# Fitting an antibody to a helical face of a DUF3263 protein

How does a binder cover exposed hydrophobic side chains while accommodating the charges beside them? That was the problem posed by a largely helical site on a DUF3263 domain-containing protein from Micrococcales.

The target sequence: MAILQFERQWWKYAGAKEAAIKELFDMSSTRYYQVLNALIDNPAALAADPMLIKRLRRLRSQRQRTRQARRLGVTV

The starting antibody Fv: VH: EVQLVESGGGLVQPGGSLRLSCAASGFNVRVSVMHWVRQAPGKGLEWVAYILPFFESTDYADSVKGRFTISADTSKNTAYLQMNSLRAEDTAVYYCARSRIPITIVRTSVRTYWGQGTLVTVSS VL: DIQMTQSPSSLSASVGDRVTITCRASQDISYFLAWYQQKPGKAPKLLIYSADSLESGVPSRFSGSGSGTDFTLTISSLQPEDFATYYCQQAYSLPTTFGQGTKVEIK

Predicted complex (target, then binder):
């Protein structure tokens, strides 16, 4: 699954993720994360790579808390 | 603007070697699918090899497996095809091409960009 | 690998004719199908991508249709410059693969 393989490796190359997503997959960041969120909720993906999926779910929750804190004016 | 410029073709004896280059601009080879496709005189298009540099993933047509090696130098934004143990049937115009990875659960624009080709002739 | 089968292998037609070329994939490739035109001594020229999207600068007499396994390239009124060989290409999975080509000749 190319999107999951991209998530496994991209963090090593910080600063270019959104551009890489557009070049590799022809997707906006918004669309990419919609697809990623659906993938990491899929039981077949969890079975294939439990550590990656658990990490990605944790990062999603952390990002949602940070976004909500910024809307409310609270540093997280 | 996407551009692909192949070079390194020429005349070589059977059993010889050549290295083809594909200099790319307008996109990042590191995060692309790079292909070599060939066309023998009077024949159709035949896929030869691909590389996805980001994933360090390559594959080859059975007809060239073990003899050809595809690689990329992402710092030069260039892909290569090392051709060893050349045979007469390897005589063809070799095209470099670039594509993206299709994602089937969303509609994306997937098209292939081509260079102008470089001629490789293998004969005695 | 996904096999692409074009039909016919060749055809003869007159200027003004409607020409239809078909391409069948060995499995469902959704809309990830491209059509190319190639003249002798030249690189293939993209006509249609994503099954039905016309490439910039390509005349509107060219159109593509289909999805899944069956695809069609149509030239609504053949012109003298359209005598060429046409190829389909699947861009659904790696490796990308091509039909064997259809040669369109003057009648």
């Amino acid at each position: 699954m190319a999107i999951l393989q991209f998530e496994r490796q991209w963090w090593k190359y910080a600063g270019a993720k959104e551009a890489a997503i557009k070049e590799l997959f022809d997707m906006s960041s918004t669309r990419y994360y919609q697809v990623l969120n659906a993938l990491i909720d899929n039981p077949a993906a969890l079975a294939a790579d439990p550590m990656l999926i658990k990490r990605l779910r944790r990062l999603r929750s952390q990002r949602q808390r940070t976004r909500q804190a910024r809307r409310l004016g609270v540093t997280v | 603007e996407v551009q692909l410029v192949e070079s390194g073709g020429g005349l070589v004896q059977p059993g010889g070697s050549l290295r083809l280059s594909c200099a790319a601009s307008g996109f990042n080879v590191r995060v692309s699918v790079m292909h070599w496709v060939r066309q023998a005189p009077g024949k159709g298009l035949e896929w030869v090899a691909y590389i996805l540099p980001f994933f360090e993933s390559t594959d080859y047509a059975d007809s060239v497996k073990g003899r050809f090696t595809i690689s990329a130098d992402t710092s030069k934004n260039t892909a290569y095809l090392q051709m060893n143990s050349l045979r007469a049937e390897d005589t063809a115009v070799y095209y470099c091409a670039r594509s993206r990875i299709p994602i089937t659960i969303v509609r994306t624009s997937v098209r292939t960009y081509w260079g102008q080709g470089t001629l490789v002739t293998v004969s005695s | 690998d996904i096999q692409m089968t074009q039909s016919p292998s060749s055809l003869s037609a007159s200027v003004g004719d409607r020409v239809t070329i078909t391409c069948r994939a060995s499995q469902d490739i959704s809309y990830f199908l491209a059509w190319y035109q190639q003249k002798p001594g030249k690189a293939p020229k993209l006509l249609i991508y994503s099954a039905d999207s016309l490439e910039s600068g390509v005349p509107s007499r060219f159109s593509g249709s289909g999805s899944g396994t069956d695809f069609t390239l149509t030239i609504s009124s053949l012109q003298p410059e359209d005598f060429a060989t046409y190829y389909c290409q699947q861009a659904y999975s790696l490796p990308t693969t091509f039909g064997q080509g259809t040669k369109v000749e003057i009648k």

All structures here were computed, and each effect on binding was a judgment drawn from the modelled interface, not a measurement. Numbering is sequential along each chain; antibody residues carry VH or VL, and the others are the target's.

At the start, VH Phe54 and VH Phe55 lay against the helix bearing Phe6, while the third VH loop, CDR-H3, covered Leu24 through Met27. Each variant was made from the best design so far, the incumbent, and compared with it.

## VH F55M and R100K

Pairing VH F55M with R100K left predicted affinity about the same, so the starting design stayed. In CDR-H2, VH Met55 kept Gln5 and Phe6, traded Leu24 for Ala2, and hydrogen-bonded to Gln5 through its backbone. VH Lys100 gave up Leu24 and a hydrogen bond to the Glu23 backbone but formed a salt bridge with Asp26. Gains and losses may have cancelled.

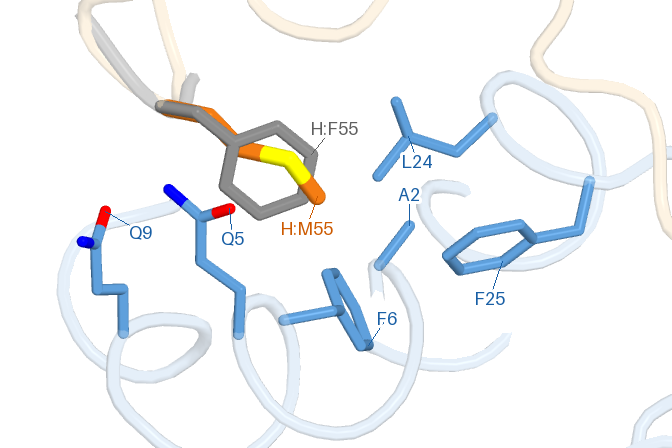
VH F55M is shown with the old side chain gray, the new one orange, and target residues including Gln5, Phe6 and Leu24 blue. Each close-up shows one of several predicted models, with close polar atoms joined by dashes; the text follows the consensus of the predictions, so the two can differ.

## VH F27Y, F55M and R100G

The predicted effect of VH F27Y, F55M and R100G was strongly negative. No reliable pose emerged. VH Phe27 had only grazed Glu23, whereas VH Arg100 had bonded to the backbone of Lys22 and Glu23. Glycine cannot replace those side-chain bonds, a plausible cost that this variant did not isolate.

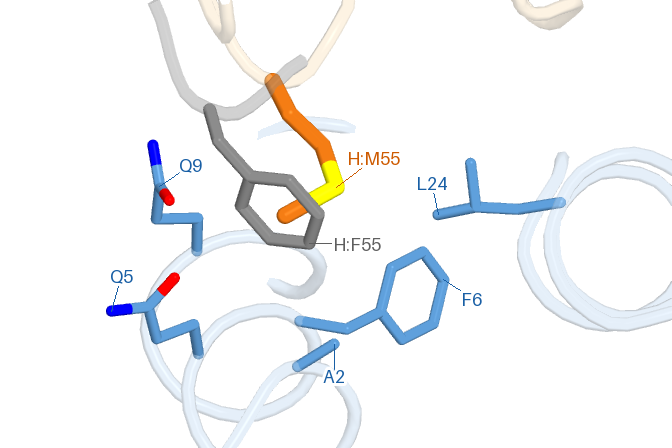
VH F55M is laid onto the earlier pose beside Gln5, Phe6 and Leu24.

## VH F54L and I105R

With VH F54L and I105R, predicted affinity was higher, and this variant became the incumbent. VH Leu54 nestled against Phe6, Gln9 and Trp10 as phenylalanine had, suggesting that this patch needed no aromatic partner. VH Arg105 brushed Arg31, Val35, Ala38 and Leu39, where isoleucine had reached only Val35. Elsewhere, VH Glu56 gained a salt bridge with Lys12. Neither mutation could be credited alone.

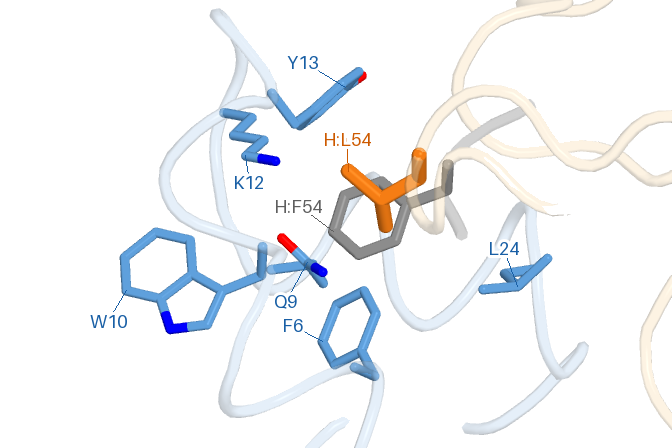
VH F54L is shown with Phe6, Gln9 and Trp10.

## VH L52G

VH L52G alone gave far lower predicted affinity. The antibody could no longer be placed with confidence. VH Leu52 had merely skimmed Leu24, too little contact to explain the drop. Perhaps it supported the shape of CDR-H2, which a flexible glycine would loosen.

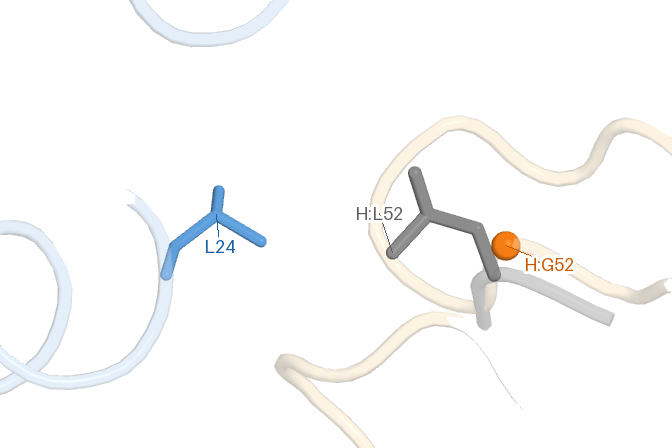
VH L52G is shown beside Leu24.

## VH R105I and T108R with VL E55Q

Combining VH R105I and T108R with VL E55Q had a large negative predicted effect. The pose became uncertain. VH Arg105 had made only light contact and VL Glu55 nothing steady, but VH Thr108 had rested on Asp26. A long arginine may have fitted poorly there despite its complementary charge, though the other mutations could have contributed.

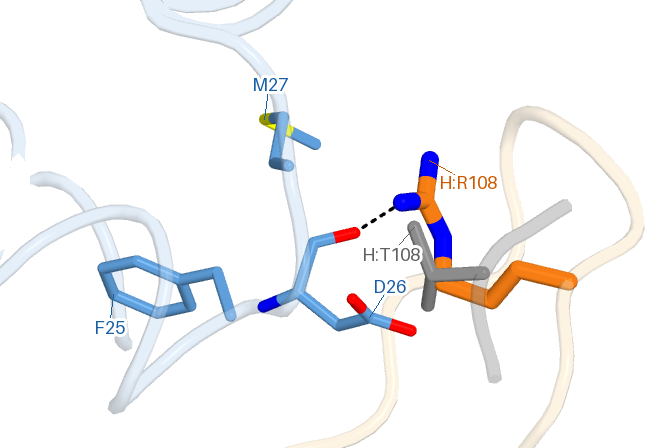
VH T108R appears with Phe25, Asp26 and Met27.

## VH F55L, I101L and I103V

Predicted affinity was far lower after VH F55L, I101L and I103V. No dependable structure resulted. VH Phe55 had covered Gln5, Phe6, Gln9 and Leu24, while VH Ile101 and VH Ile103 had both met Phe25. Every replacement was hydrophobic, so size and branching probably mattered somewhere in this group.

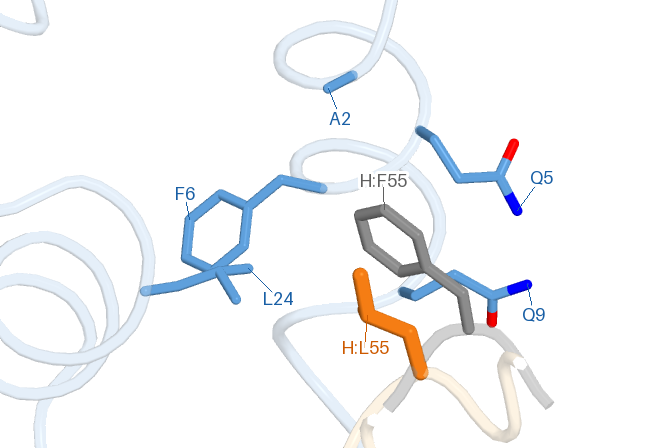
VH F55L is overlaid on the earlier pose near Gln5, Phe6 and Leu24.

## VH T108Q

On its own, VH T108Q had a negative predicted effect. Threonine had lain against Asp26, but glutamine's position could not be established. Both are neutral and polar, so this CDR-H3 position may have preferred threonine's short, branched shape.

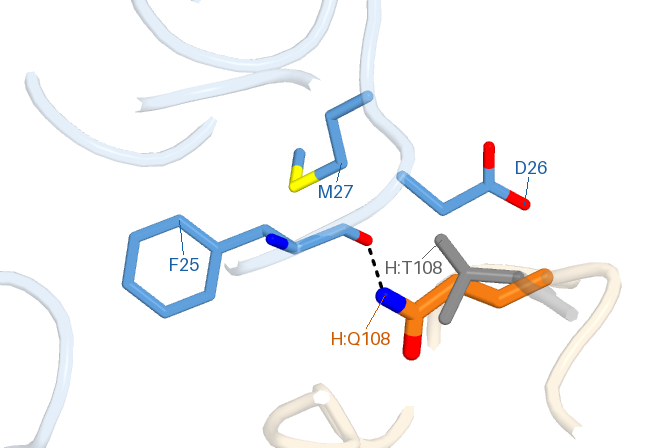
VH T108Q is shown near Phe25, Asp26 and Met27.

## VH S32R, L54V and S109A

The variant carrying VH S32R, L54V and S109A had much lower predicted affinity. Its binding geometry was unresolved. Arginine might have crowded the spot where VH Ser32 grazed Leu24, and valine might have fallen short of Phe6 and Trp10. VH Ser109 had bonded to Asp26 through its backbone, which alanine could in principle still do.

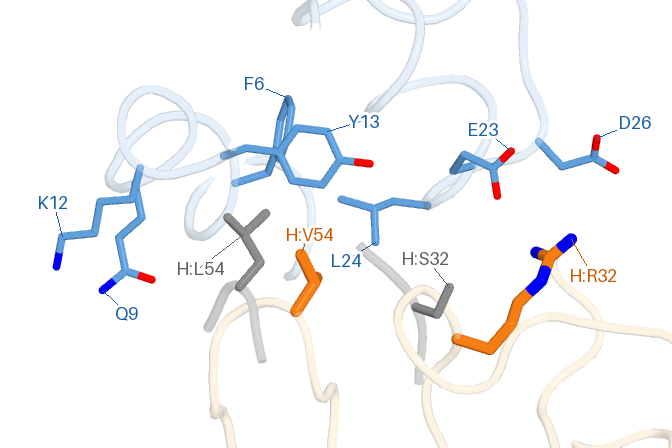
VH L54V and S32R appear with residues including Phe6, Gln9, Glu23 and Leu24.

## VH R105T

VH R105T left predicted affinity essentially unchanged and was not adopted. Threonine kept only a glancing contact with Val35, so arginine's charge and its reach toward Arg31, Ala38 and Leu39 had apparently added little.

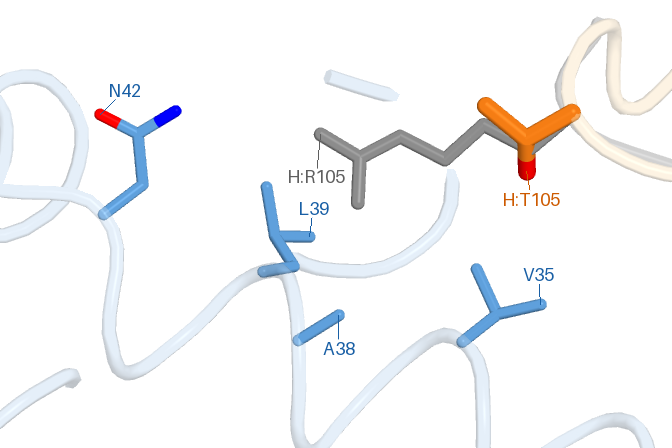
VH R105T is shown with Val35, Ala38, Leu39 and Asn42.

## VH R98G and S109P

For VH R98G with S109P, the predicted effect was sharply negative. No trustworthy pose was found. Glycine removed the charge that had paired VH Arg98 with Glu23. Proline, rigid and lacking an amide hydrogen, may have disrupted the backbone bond from VH Ser109 to Asp26. Either could have been responsible.

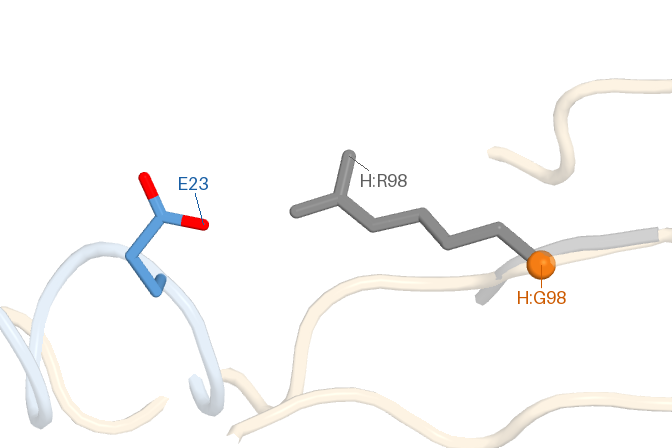
VH R98G is placed on the earlier pose beside Glu23.

## VH N28D

VH N28D had a positive predicted effect and was carried forward. In CDR-H1, VH Asp28 preserved asparagine's backbone hydrogen bond to Glu23 and added a hydrogen bond to Tyr13. A carboxylate is a good acceptor for a tyrosine hydroxyl, which may explain the gain.

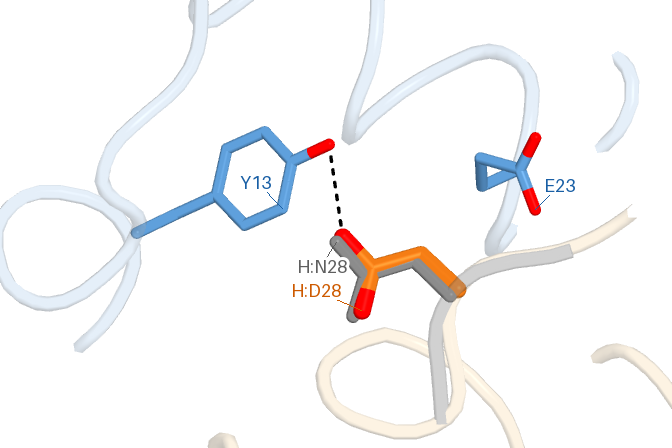
VH N28D appears with Tyr13 and Glu23.

## VH I103V, T108D and S109N

Together, VH I103V, T108D and S109N made predicted affinity far lower. The new contacts could not be assigned reliably. Valine shortened a side chain that had reached Ile3, Phe25 and Met27. The other mutations altered residues touching Asp26, where the negative charge of VH Asp108 could have been repelled.

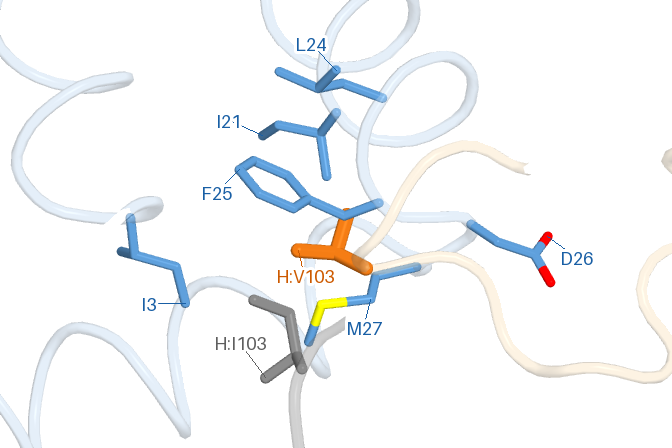
VH I103V is superimposed on the earlier pose near Ile3, Phe25 and Met27.

## VH R105T in the VH Asp28 background

Tried on the newer incumbent, VH R105T had a roughly neutral predicted effect and was set aside. Faint contacts with Val35, Ala38 and Leu39 gave way to faint ones with Arg31 and Val35. VH Thr108 also came away from Asp26, with no evident net cost.

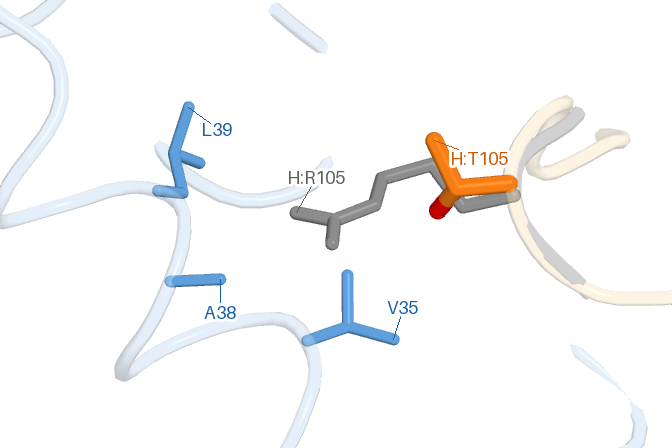
VH R105T is shown beside Val35, Ala38 and Leu39.

## VH R100F, I101K and I103F

A large negative predicted effect followed VH R100F, I101K and I103F. The pose was left in doubt. VH Ile101 had sat among Ala2, Leu24 and Phe25, probably poor surroundings for lysine's charge. VH Phe100 could not reproduce arginine's bond to the Glu23 backbone, and VH Phe103 may have been too bulky beside Ile3.

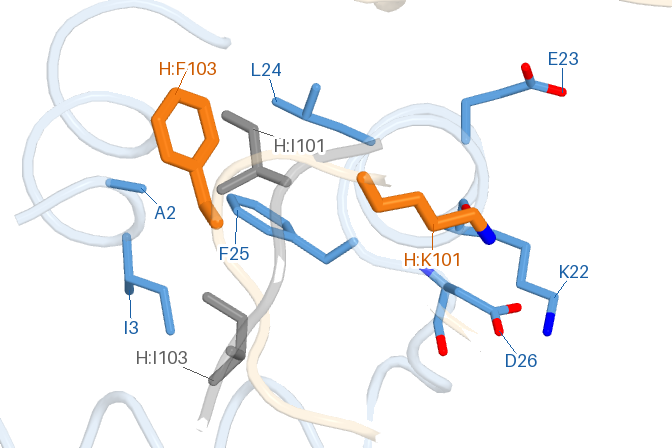
VH I103F and I101K are laid onto the earlier pose near Ala2, Ile3, Leu24 and Phe25.

## VH V106A

Predicted affinity was higher with VH V106A, which joined the incumbent. Alanine retained valine's contacts with Met27 and Arg31, and its smaller size may have let CDR-H3 settle differently. VH Arg100 gained a salt bridge with Asp26, and the VH Arg105 backbone bonded to Arg31. Meanwhile, VH Thr108 shifted from Asp26 to Met27, and VH Ser109 lost its bond to Asp26.

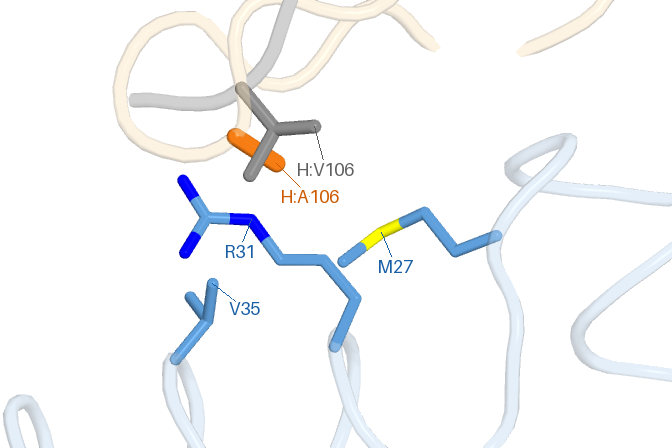
VH V106A appears with Met27, Arg31 and Val35.

## VH R30G and R105T with VL P95K

VH R30G and R105T with VL P95K had a positive predicted effect, and all were kept. VH Gly30 surrendered arginine's contacts with Tyr13 and the Lys12 backbone, while the VH Leu54 backbone gained a hydrogen bond to Lys12. VH Thr105 lost the bond to Arg31 and only brushed Val35. VL position 95 made no steady contact before or after. Removing positive charge near Lys12 may have helped, but the contacts did not clearly explain the gain.

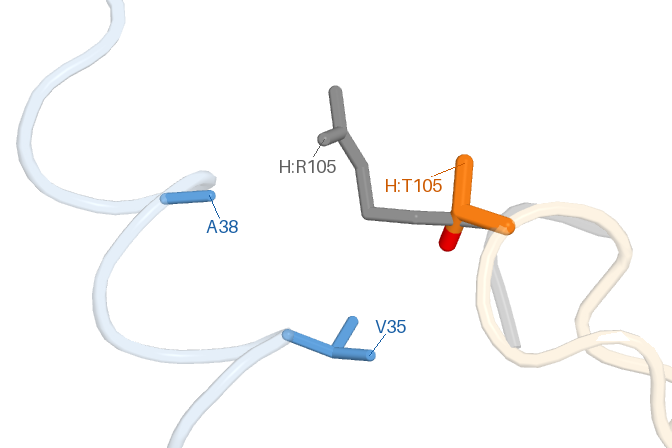
VH R105T is shown with Val35 and Ala38.

## VH D28W, S32K and R100L

With VH D28W, S32K and R100L, predicted affinity was far lower. VH Trp28 lay against Tyr13 and VH Lys32 formed a salt bridge with Glu23, but the hydrogen bonds to Glu23 from VH positions 28 and 100 disappeared, as did the VH Arg98 salt bridge. VH Leu100 still met Leu24 and Asp26, while VH Leu54 lost Trp10 and Lys12. The new contacts apparently displaced more valuable ones.

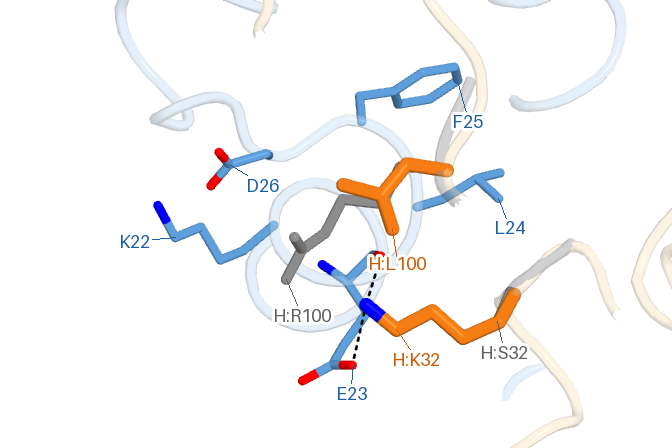
VH R100L and S32K appear with the stretch from Lys22 to Asp26.

## What this target wants from a binder

The best design carried VH N28D, R30G, F54L, I105T and V106A, plus VL P95K. Its interface was confidently modelled, and its predicted affinity was far higher than at the start.

Its sequence: VH: EVQLVESGGGLVQPGGSLRLSCAASGFDVGVSVMHWVRQAPGKGLEWVAYILPLFESTDYADSVKGRFTISADTSKNTAYLQMNSLRAEDTAVYYCARSRIPITTARTSVRTYWGQGTLVTVSS VL: DIQMTQSPSSLSASVGDRVTITCRASQDISYFLAWYQQKPGKAPKLLIYSADSLESGVPSRFSGSGSGTDFTLTISSLQPEDFATYYCQQAYSLKTTFGQGTKVEIK

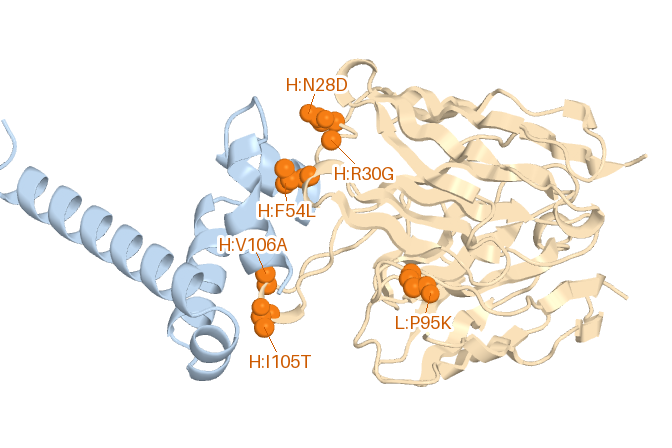
The whole final complex is shown with the target pale blue, the binder pale orange, and side chains that differ from the start as orange spheres.

The predictions favored a closely fitted hydrophobic center. VH Leu54 and VH Phe55 covered the surface around Phe6, with VH Leu52 against Leu24. Branched VH Ile101 and VH Ile103 met Phe25, and VH Ile101 paired backbone to backbone with Leu24.

Around that center, they favored specific polar partners: VH Arg98 for the charge of Glu23, VH Arg100 for its backbone, and VH Glu56 for Lys12. Aspartate was preferred to asparagine at VH position 28, although its Tyr13 bond did not persist. Near Met27, compact VH Ala106 and VH Thr108 suited the site, while peripheral VH position 105 accepted arginine or threonine.

The clearest things to avoid, judging by single mutations, were glycine at VH position 52 and a longer side chain at VH position 108. Less directly, combined mutations argued against reshaping or charging the hydrophobic center, removing positive charge at VH positions 98 and 100, or putting a long basic residue at VH position 32.